# Shaping a minibinder against a glycerophosphoryl diester phosphodiesterase

How does a small protein grip a surface crowded with carboxylates? Charged groups are comfortable in water, and covering them costs energy unless they find new partners. This site, on a glycerophosphoryl diester phosphodiesterase from Flavobacteriaceae, mixes many acidic side chains with aromatic and aliphatic ones across its helices, loops and strands.

The target sequence is: MTSKCLVIGHRGAKAYVAENTLESIQKALDFNVDGIEIDVHCCASGELVVFHDFTLDRMTNGNGKLEEYTLSELKDFLVDGQYKIPTLEEVIQLIDRKSLLNIELKGKHTAEATCLTIQDYVDHKGWAYTDFLVSSFDYHELEDAFKTNRHIPLGVLTNDNMDEALAVAETIRAQAINPNFKIVNRDNVKLAQDKNYNVNVWTVNDAADIKRMKAYGVHAIISDTPDKV

The starting minibinder, 84 residues long, is: DDDEDDEALRRFAKFIVKQFPKDKDEPDEKLRELYKQLLEAAKKVLKNPGDGDNQEEFRKRFHAYQDYRFEYKRKNQGEDEDDR

Modelled complex:
């Protein structure tokens, strides 16, 4: 196997098209990315929607907590004045297995529904578990994902503690550590890789940082500008 | 693979004990108390590794510590502005 650094589009292609929209994801696919990262929440009517913030105010013409709206209500808002908030299933269908899908569990209590959605696509719609990575900063959500379906690849996100992330990863048999690029160095990347974890760094946009991450031998780079990785 | 899961939990408990006294520098009193409770539960797991009650208590204390730490960081320290 060649030691190729994979390219993952952050929330699609966030630098070019509004984050976490079908249009941003299509832009990332147009760049031939290896993977696409998105964020999911559970809305008031129970569906998984793709959105980063806990409130609507920054990205939409709506306001307040996303989790308090039904899917029908969320679909009436406009992202960046022109796009719709997608469902997880709409994103899966758009990708159509053309790239890996890294699903971050951003909202509360999203793990079980996410894993059951993945399981349905694998069992009934021709997908493979290796088409997915489920990641979170919330170790409780990762434990819930592990309990729901052990076949789903998991990634441990961390801002500030590589050793803690590695210790947690062992308890849930995770496949990846997804650290903030600012805390990695050649030694801790090597340590994780020697333990057979993929290291996927985020969010790396500056050319010098991209070059430095490649030199450390990271498995993947998550970028707002995936075309420049 | 219950034996592998038990051993992974024991190694995590060992990691927690190794990180004592990290809580000395934590300014938030509730975080310090939750970490102290987690540390005590970890020590019990290490003392009697096959004891299911100790394992359950350790998981409970870990979840309580992590839930509060996650909310505390969101509220008081901020994450990197993006995220993640």
């Amino acid at each position: 196997m060649t030691s190729k650094c994979l390219v993952i589009g952050h929330r699609g292609a966030k630098a070019y098209v509004a984050e976490n929209t079908l249009e941003s994801i299509q832009k990332a696919l147009d760049f031939n990315v290896d993977g696409i990262e998105i964020d999911v929440h559970c809305c008031a009517s129970g569906e998984l929607v793709v959105f980063h913030d806990f409130t609507l105010d920054r990205m939409t013409n709506g306001n307040g907590k996303l989790e308090e709206y039904t899917l029908s209500e969320l679909k009436d808002f406009l992202v960046d004045g022109q796009y719709k908030i997608p469902t997880l299933e709409e994103v899966i269908q758009l990708i159509d297995r053309k790239s890996l899908l890294n699903i971050e569990l951003k909202g509360k209590h999203t793990a079980e529904a996410t894993c059951l959605t993945i399981q349905d696509y694998v069992d009934h719609k021709g997908w493979a578990y290796t088409d997915f990575l489920v990641s979170s900063f919330d170790y409780h959500e990762l434990e819930d994902a592990f309990k729901t379906n052990r076949h789903i690849p998991l990634g441990v996100l961390t801002n500030d503690n590589m050793d803690e992330a590695l210790a947690v990863a062992e308890t849930i048999r995770a496949q990846a550590i997804n650290p903030n690029f600012k805390i990695v160095n050649r030694d801790n990347v090597k340590l994780a890789q020697d333990k057979n974890y993929n290291v996927n760094v985020w969010t790396v946009n500056d050319a010098a940082d991209i070059k430095r991450m490649k030199a450390y031998g990271v498995h993947a780079i998550i970028s707002d500008t995936p075309d420049k990785v | 693979d219950d034996d592998e899961d038990d051993e992974a939990l024991r190694r995590f408990a060992k990691f927690i004990v190794k990180q004592f006294p990290k809580d000395k520098d934590e300014p938030d009193e509730k975080l310090r108390e939750l970490y102290k409770q987690l540390l005590e539960a970890a020590k019990k797991v290490l003392k009697n590794p096959g004891d299911g009650d100790n394992q359950e208590e350790f998981r409970k204390r870990f979840h309580a510590y992590q839930d509060y730490r996650f909310e505390y960081k969101r509220k008081n320290q901020g994450e990197d502005e993006d995220d993640r």

Every structure and change in binding described here is a computer model's prediction rather than an experimental observation. Each mutant is made from, and compared with, the best design so far, called the parent sequence. All mutations are in the binder.

## The binder's helices and tail

What happens when E4L in helix 1, Q66H in helix 3 and D83E in the tail are made together?

Prediction: Predicted binding is essentially unchanged. The starting design has no reliable placement on the target, and neither does this mutant, so there are no trustworthy contacts to interpret. The starting design remains the parent sequence.

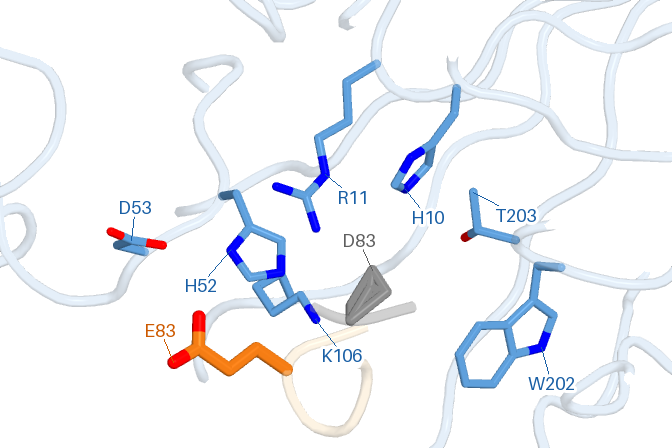
D83E is shown with the old side chain in gray, the new one in orange, and target residues including H10, R11, H52 and W202 in blue. Only one of the repeated predictions is pictured each time, with dashes for its possible hydrogen bonds; a bond that most other predictions lack is treated as absent in the text.

What about F62Y in helix 3, paired with D80A in the tail?

Prediction: Predicted binding is greatly improved, and this mutant becomes the parent sequence. The binder now takes a well-defined position. Its Y62 rests against target Y139 and V168 and hydrogen bonds to target E164, while its A80 makes no lasting contact.

Tyrosine plausibly suits this spot because it offers a ring to the nonpolar neighbors and a hydroxyl, which phenylalanine lacks, to the carboxylate. Still, the mutations arrive together, and removing a negative charge with D80A may also contribute.

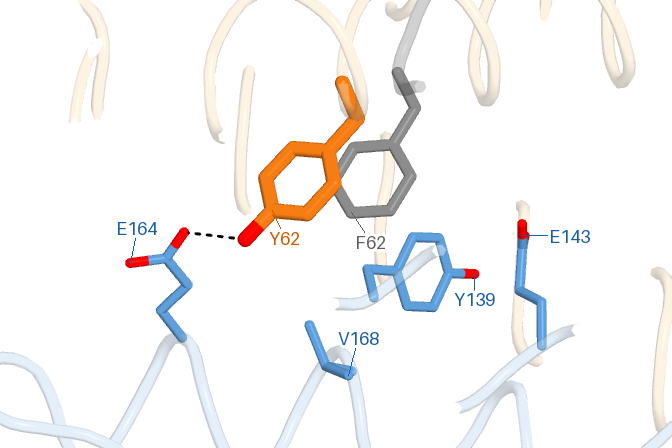
F62Y is shown with target Y139, E143, E164 and V168.

How does the binder respond to A8L in helix 1, K22V in the following loop and F70L in helix 3?

Prediction: The combination is predicted to be very damaging and is dropped. Binder L8 lies against target E170 and T171, as alanine does, and position 22 has no stable contact before or after. Binder F70 sits against target F137, whereas L70 only grazes it. Elsewhere, a backbone hydrogen bond forms between binder D82 and target H52, and one between binder D1 and target R173 disappears. Poorer contact at position 70 or extra bulk at position 8 could be responsible, but neither is isolated.

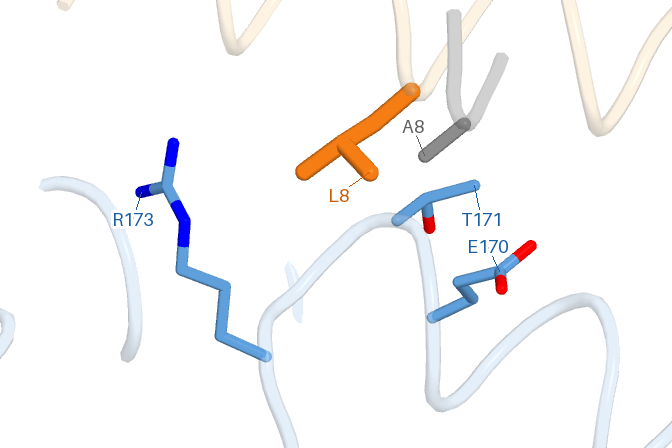
A8L is shown beside target E170, T171 and R173.

Suppose the charges at the tip of the tail are reversed with D83K and R84E. What follows?

Prediction: The swap is predicted to be tolerated, without a gain, so the parent sequence stays. Binder position 83 keeps its backbone hydrogen bond to target R11 but stops leaning on target W202. Binder R84 contacts target E104, F137 and W202 and has a backbone hydrogen bond to target K106, while E84 merely brushes the pocket around target H10, E37 and W202. The contacts do not explain why these losses cost so little.

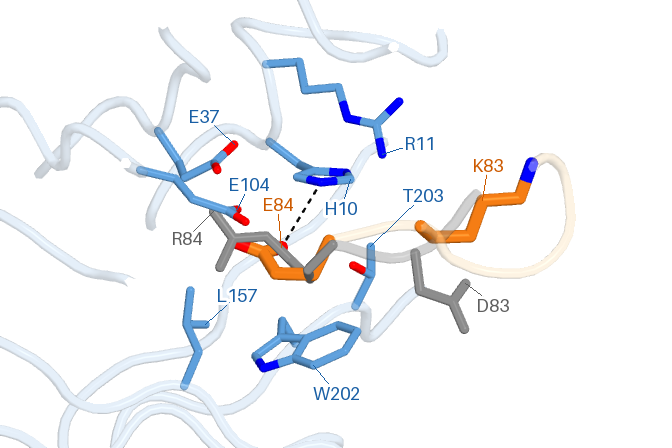
R84E and D83K are shown among target residues including H10, R11, E37, E104 and W202.

## Along helix 3

Binder D67 sits close to another negative charge, target D138. What does D67R do?

Prediction: Predicted binding is sharply reduced, and aspartate is retained. The arginine replaces the like-charge pairing with a salt bridge to target D138, so the contacts do not account for the result. An attractive pair in a model does not guarantee a better interface.

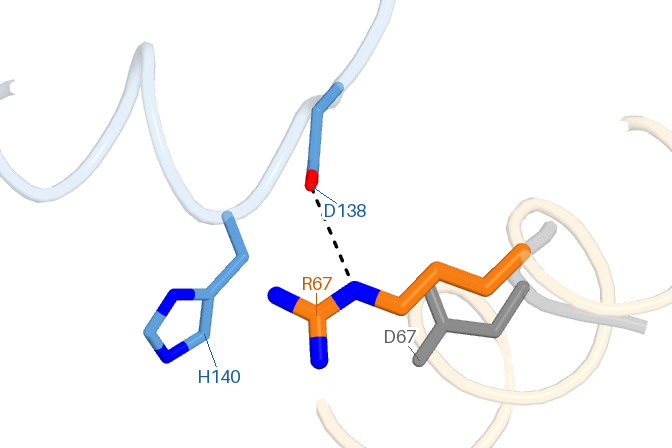
D67R is shown with target D138 and H140.

What comes of exchanging a ring for a small amide with F70N?

Prediction: This mutation is predicted to be harmless, though no better, and is not carried forward. Where binder F70 presses against target F137, N70 hydrogen bonds to that residue's backbone and to target D138. Binder Q66 gains contact with target Y139 as binder F12 and H63 lose theirs, and binder D83 leaves target W202. The polar bonds may compensate for the lost ring, something the leucine tried earlier cannot do with its side chain.

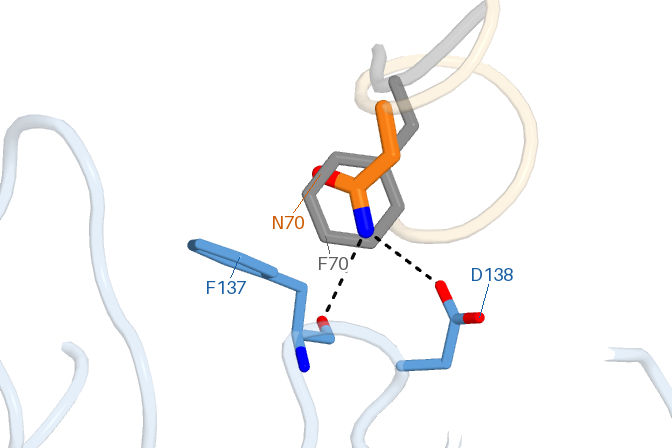
F70N is shown with target F137 and D138.

How does Y62L, an aliphatic side chain in place of tyrosine, fare?

Prediction: It is predicted to be very harmful, so tyrosine stays. In the parent sequence, Y62 touches target Y139 and V168 and hydrogen bonds to target E164. With leucine, the binder can no longer be placed reliably. Leucine has neither ring nor hydroxyl, which suggests that hydrophobicity alone is insufficient here.

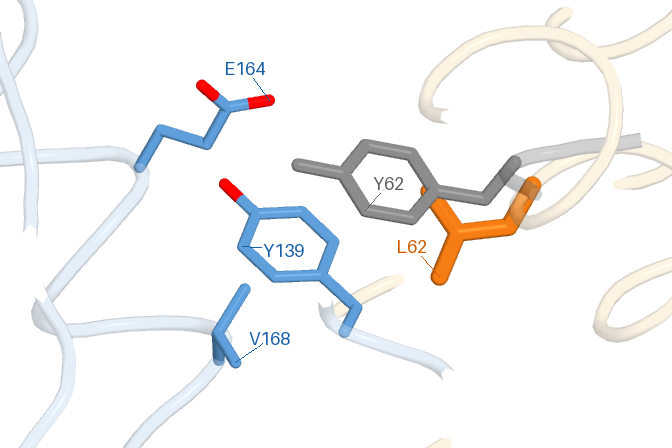
Y62L is shown with target Y139, E164 and V168.

And what if Y62R is combined with D1N at the N-terminus and A8E in helix 1?

Prediction: Predicted binding is greatly reduced, and the mutant is set aside. It has no dependable placement, leaving nothing to compare with the parent's Y62 contacts, the backbone hydrogen bond from binder D1 to target R173, or the fit of binder A8 against target E170 and T171. Losing tyrosine is a reasonable suspect, but A8E would also put an acid beside target E170.

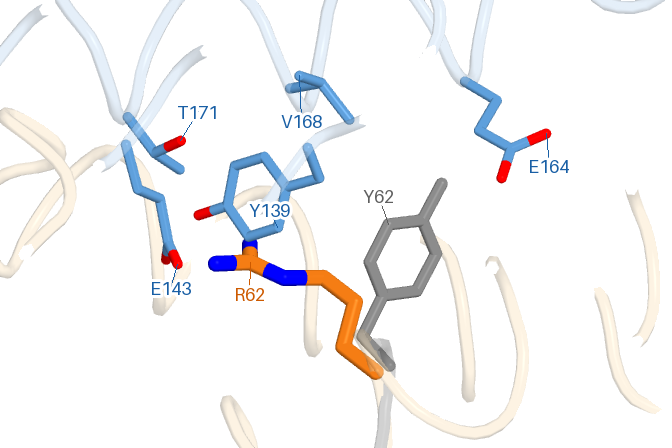
Y62R, with the mutant laid onto the earlier design's pose, is shown near target Y139, E143, E164, V168 and T171.

What is the effect of R69Y, two turns farther along the helix?

Prediction: The mutation is predicted to be severely damaging, and arginine is kept. Binder R69 forms a salt bridge with target E164, whereas the tyrosine mutant finds no convincing position on the target. With target D160 also nearby, a positive charge probably suits this acidic patch better than a neutral ring.

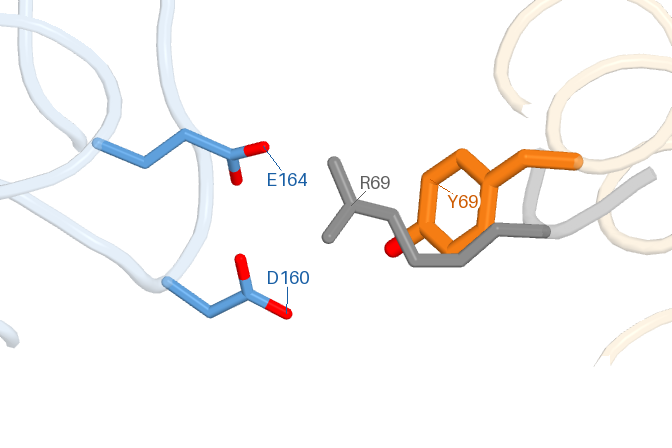
R69Y is shown with target D160 and E164.

## The tail and the target's pocket

What happens with R84H alone?

Prediction: Predicted binding is improved, making this the new parent sequence. Binder R84 lies against target E104, F137 and W202. H84 keeps the two aromatic neighbors and adds target E37, L157 and I222. It also hydrogen bonds to target H10, and backbone hydrogen bonds to target H10 and R11 replace the one to K106. A compact ring with polar nitrogens seems to fit this partly polar pocket better than arginine or glutamate.

Meanwhile, binder D83 shifts from target W202 to H52, and binder Y62 loses touch with target V168.

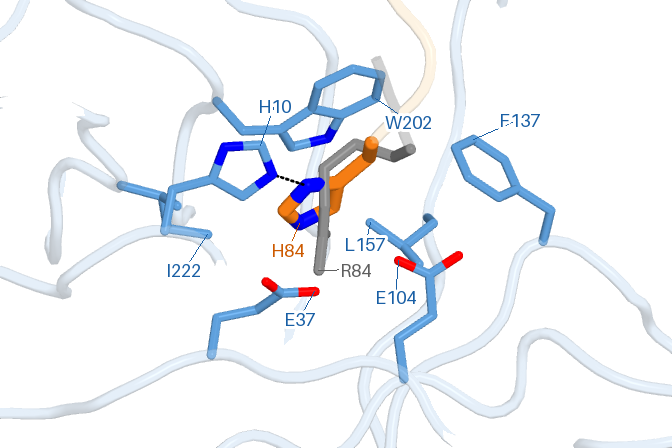
R84H is shown among target H10, E37, E104, F137, L157, W202 and I222.

## Helix 1 and the wider interface

What do F15V in helix 1, H63Y in helix 3 and A80E in the tail do together?

Prediction: The set is predicted to be advantageous, and all three enter the parent sequence. Binder V15 meets target D163, E164 and A167, just as the larger phenylalanine does. Binder Y63 preserves histidine's contacts with target Y139 and H140 and its hydrogen bond to target E143, and now also rests against that glutamate. Binder E80 only skims target R58.

Elsewhere, binder Q19 gains a hydrogen bond to target N161, and binder F70 reaches target D138. Binder K22 takes over from R69 in the salt bridge to target E164. The bridge from binder D5 to target R150 is lost, as is the contact of binder D83 with target H52. A snugger tyrosine or a resettled helix 1 could explain the gain, but no single mutation can claim it.

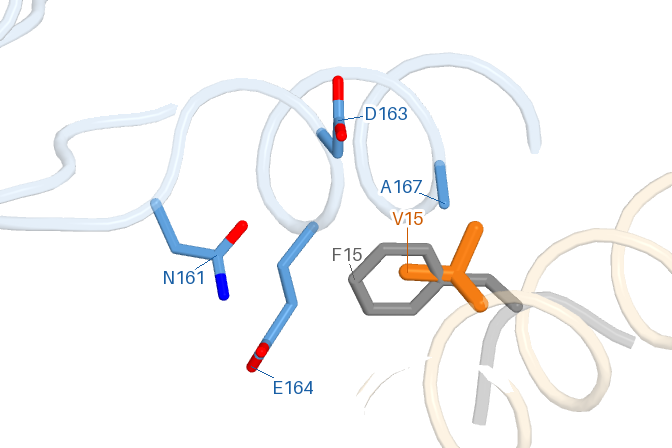
F15V is shown with target N161, D163, E164 and A167.

How does R11K in helix 1 fare alongside D83W in the tail?

Prediction: This pair is predicted to be very harmful and is not kept. Binder K11 preserves arginine's salt bridge with target E170. Binder D83 only grazes the pocket, while W83 settles against target F137.

Farther away, binder F12 loses target Y139, and binder V15 and K22 both lose target E164. Binder Y62, Q66 and D67 gain contacts with target V168, Y139 and H140, respectively. The mutated positions look acceptable locally, so the cost may lie in a displaced helix 1, which either mutation could cause.

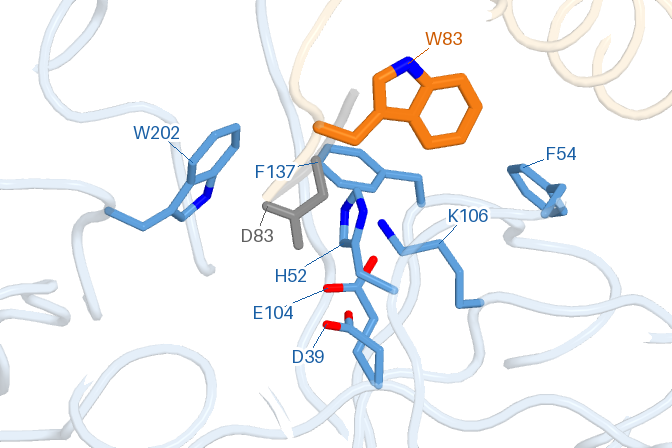
D83W is shown among target residues including H52, F54, F137 and W202.

What about two hydrophobic substitutions in helix 1, L9I and F12L?

Prediction: Predicted binding is strongly reduced, and the parent sequence stands. Binder position 9 is marginal either way, with leucine brushing target Y139 and T171 and isoleucine only T171. Binder F12 spans target Y139, A167, V168 and T171, but L12 reaches just A167 and T171.

Binder V15 also loses target A167, binder K22 loses its salt bridge, and binder Y62 slips from target Y139 to V168. New hydrogen bonds from binder Q66 and D67 to target E164 and H140 apparently cannot compensate. Leucine may be too small to cover this patch.

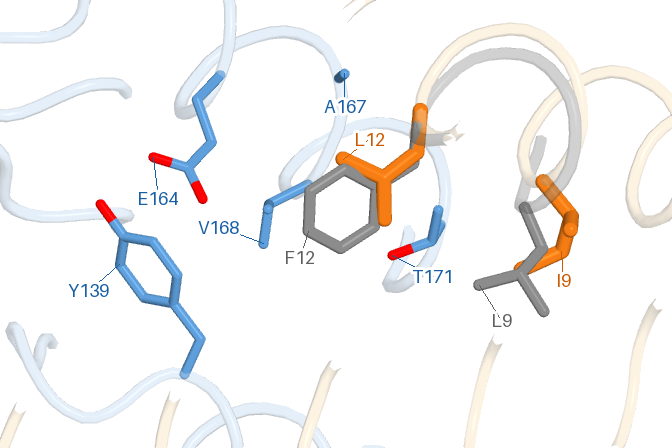
F12L and L9I are shown with target Y139, E164, A167, V168 and T171.

What if F12L is paired with D83G instead?

Prediction: Again the mutant is predicted to be very damaging, and it is discarded. Binder G83 exchanges aspartate's glancing contacts for a backbone hydrogen bond to target T203. Binder L12 once more misses target Y139 and V168, and the shifts at binder V15, Y62, Q66 and D67 recur. Binder Q66 also loses its hydrogen bond to the backbone of target F137. F12L is never tested alone, but the repeated pattern makes it the likely cause.

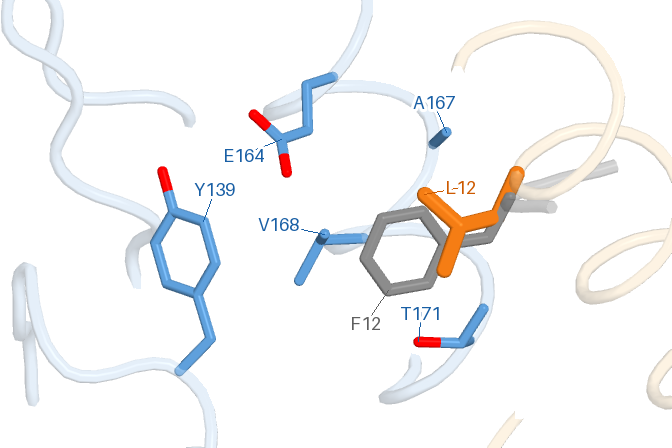
F12L is shown with target Y139, E164, A167, V168 and T171.

What results from D1W at the N-terminus together with Q19N in helix 1?

Prediction: Predicted binding is about unchanged, and neither mutation is adopted. Binder D1 hardly reaches target R173, whereas W1 lies against target E143, F146 and K147, and binder D2 picks up a salt bridge to target R173. The shorter binder N19 gives up glutamine's hydrogen bond to target N161. Binder K22 loses its bridge to target E164, and binder E79 lets go of target F54. Gains and losses may roughly cancel.

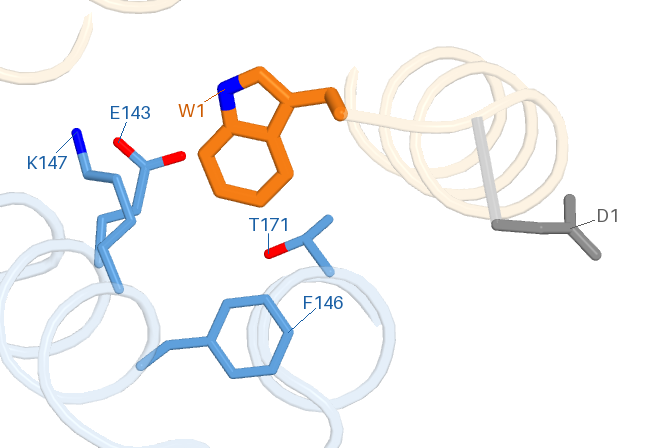
D1W, with the old binder laid onto the new pose, is shown near target E143, F146, K147 and T171.

## The interface as a whole

The best design overall is the mutant that introduces F15V, H63Y and A80E. Relative to the start, it carries F15V, F62Y, H63Y, D80E and R84H. Its predicted binding is greatly improved, and its interface is modelled with confidence.

Its sequence is: DDDEDDEALRRFAKVIVKQFPKDKDEPDEKLRELYKQLLEAAKKVLKNPGDGDNQEEFRKRYYAYQDYRFEYKRKNQGEEEDDH

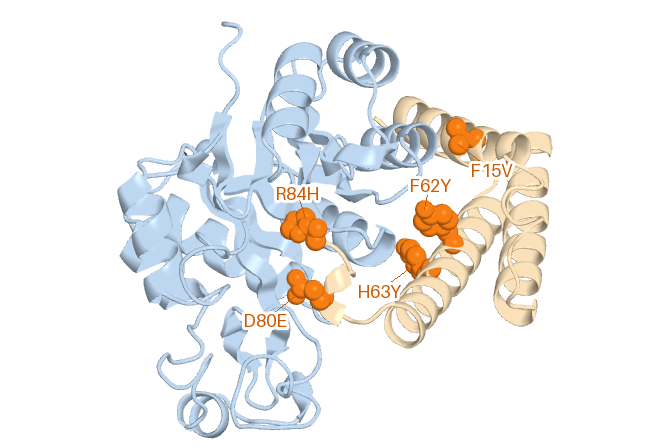
The whole final complex is shown with the target in pale blue, the binder in pale orange and the side chains that differ from the start as orange spheres.

So what does this target want from a binder? The predictions favor an aromatic cluster around target Y139. Binder F12 covers the nonpolar patch, while binder Y62 and Y63 combine ring contacts with hydrogen bonds to target E164 and E143. Around them, the favored design answers acids with positive charges: binder R11, K22, R59 and R69 pair with target E170, E164, E143 and D160, respectively. At binder position 84, the predictions prefer histidine, reaching target H10, E37, L157 and W202. Valine suffices at binder position 15, and position 70 accepts phenylalanine or asparagine.

The predictions argue against the binder mutations Y62L, R69Y and D67R, despite the salt bridge that D67R offers, and probably against shrinking F12. Mutants with a larger residue at binder position 8, or with R11K and D83W together, also fare poorly, although the blame cannot be assigned to one mutation.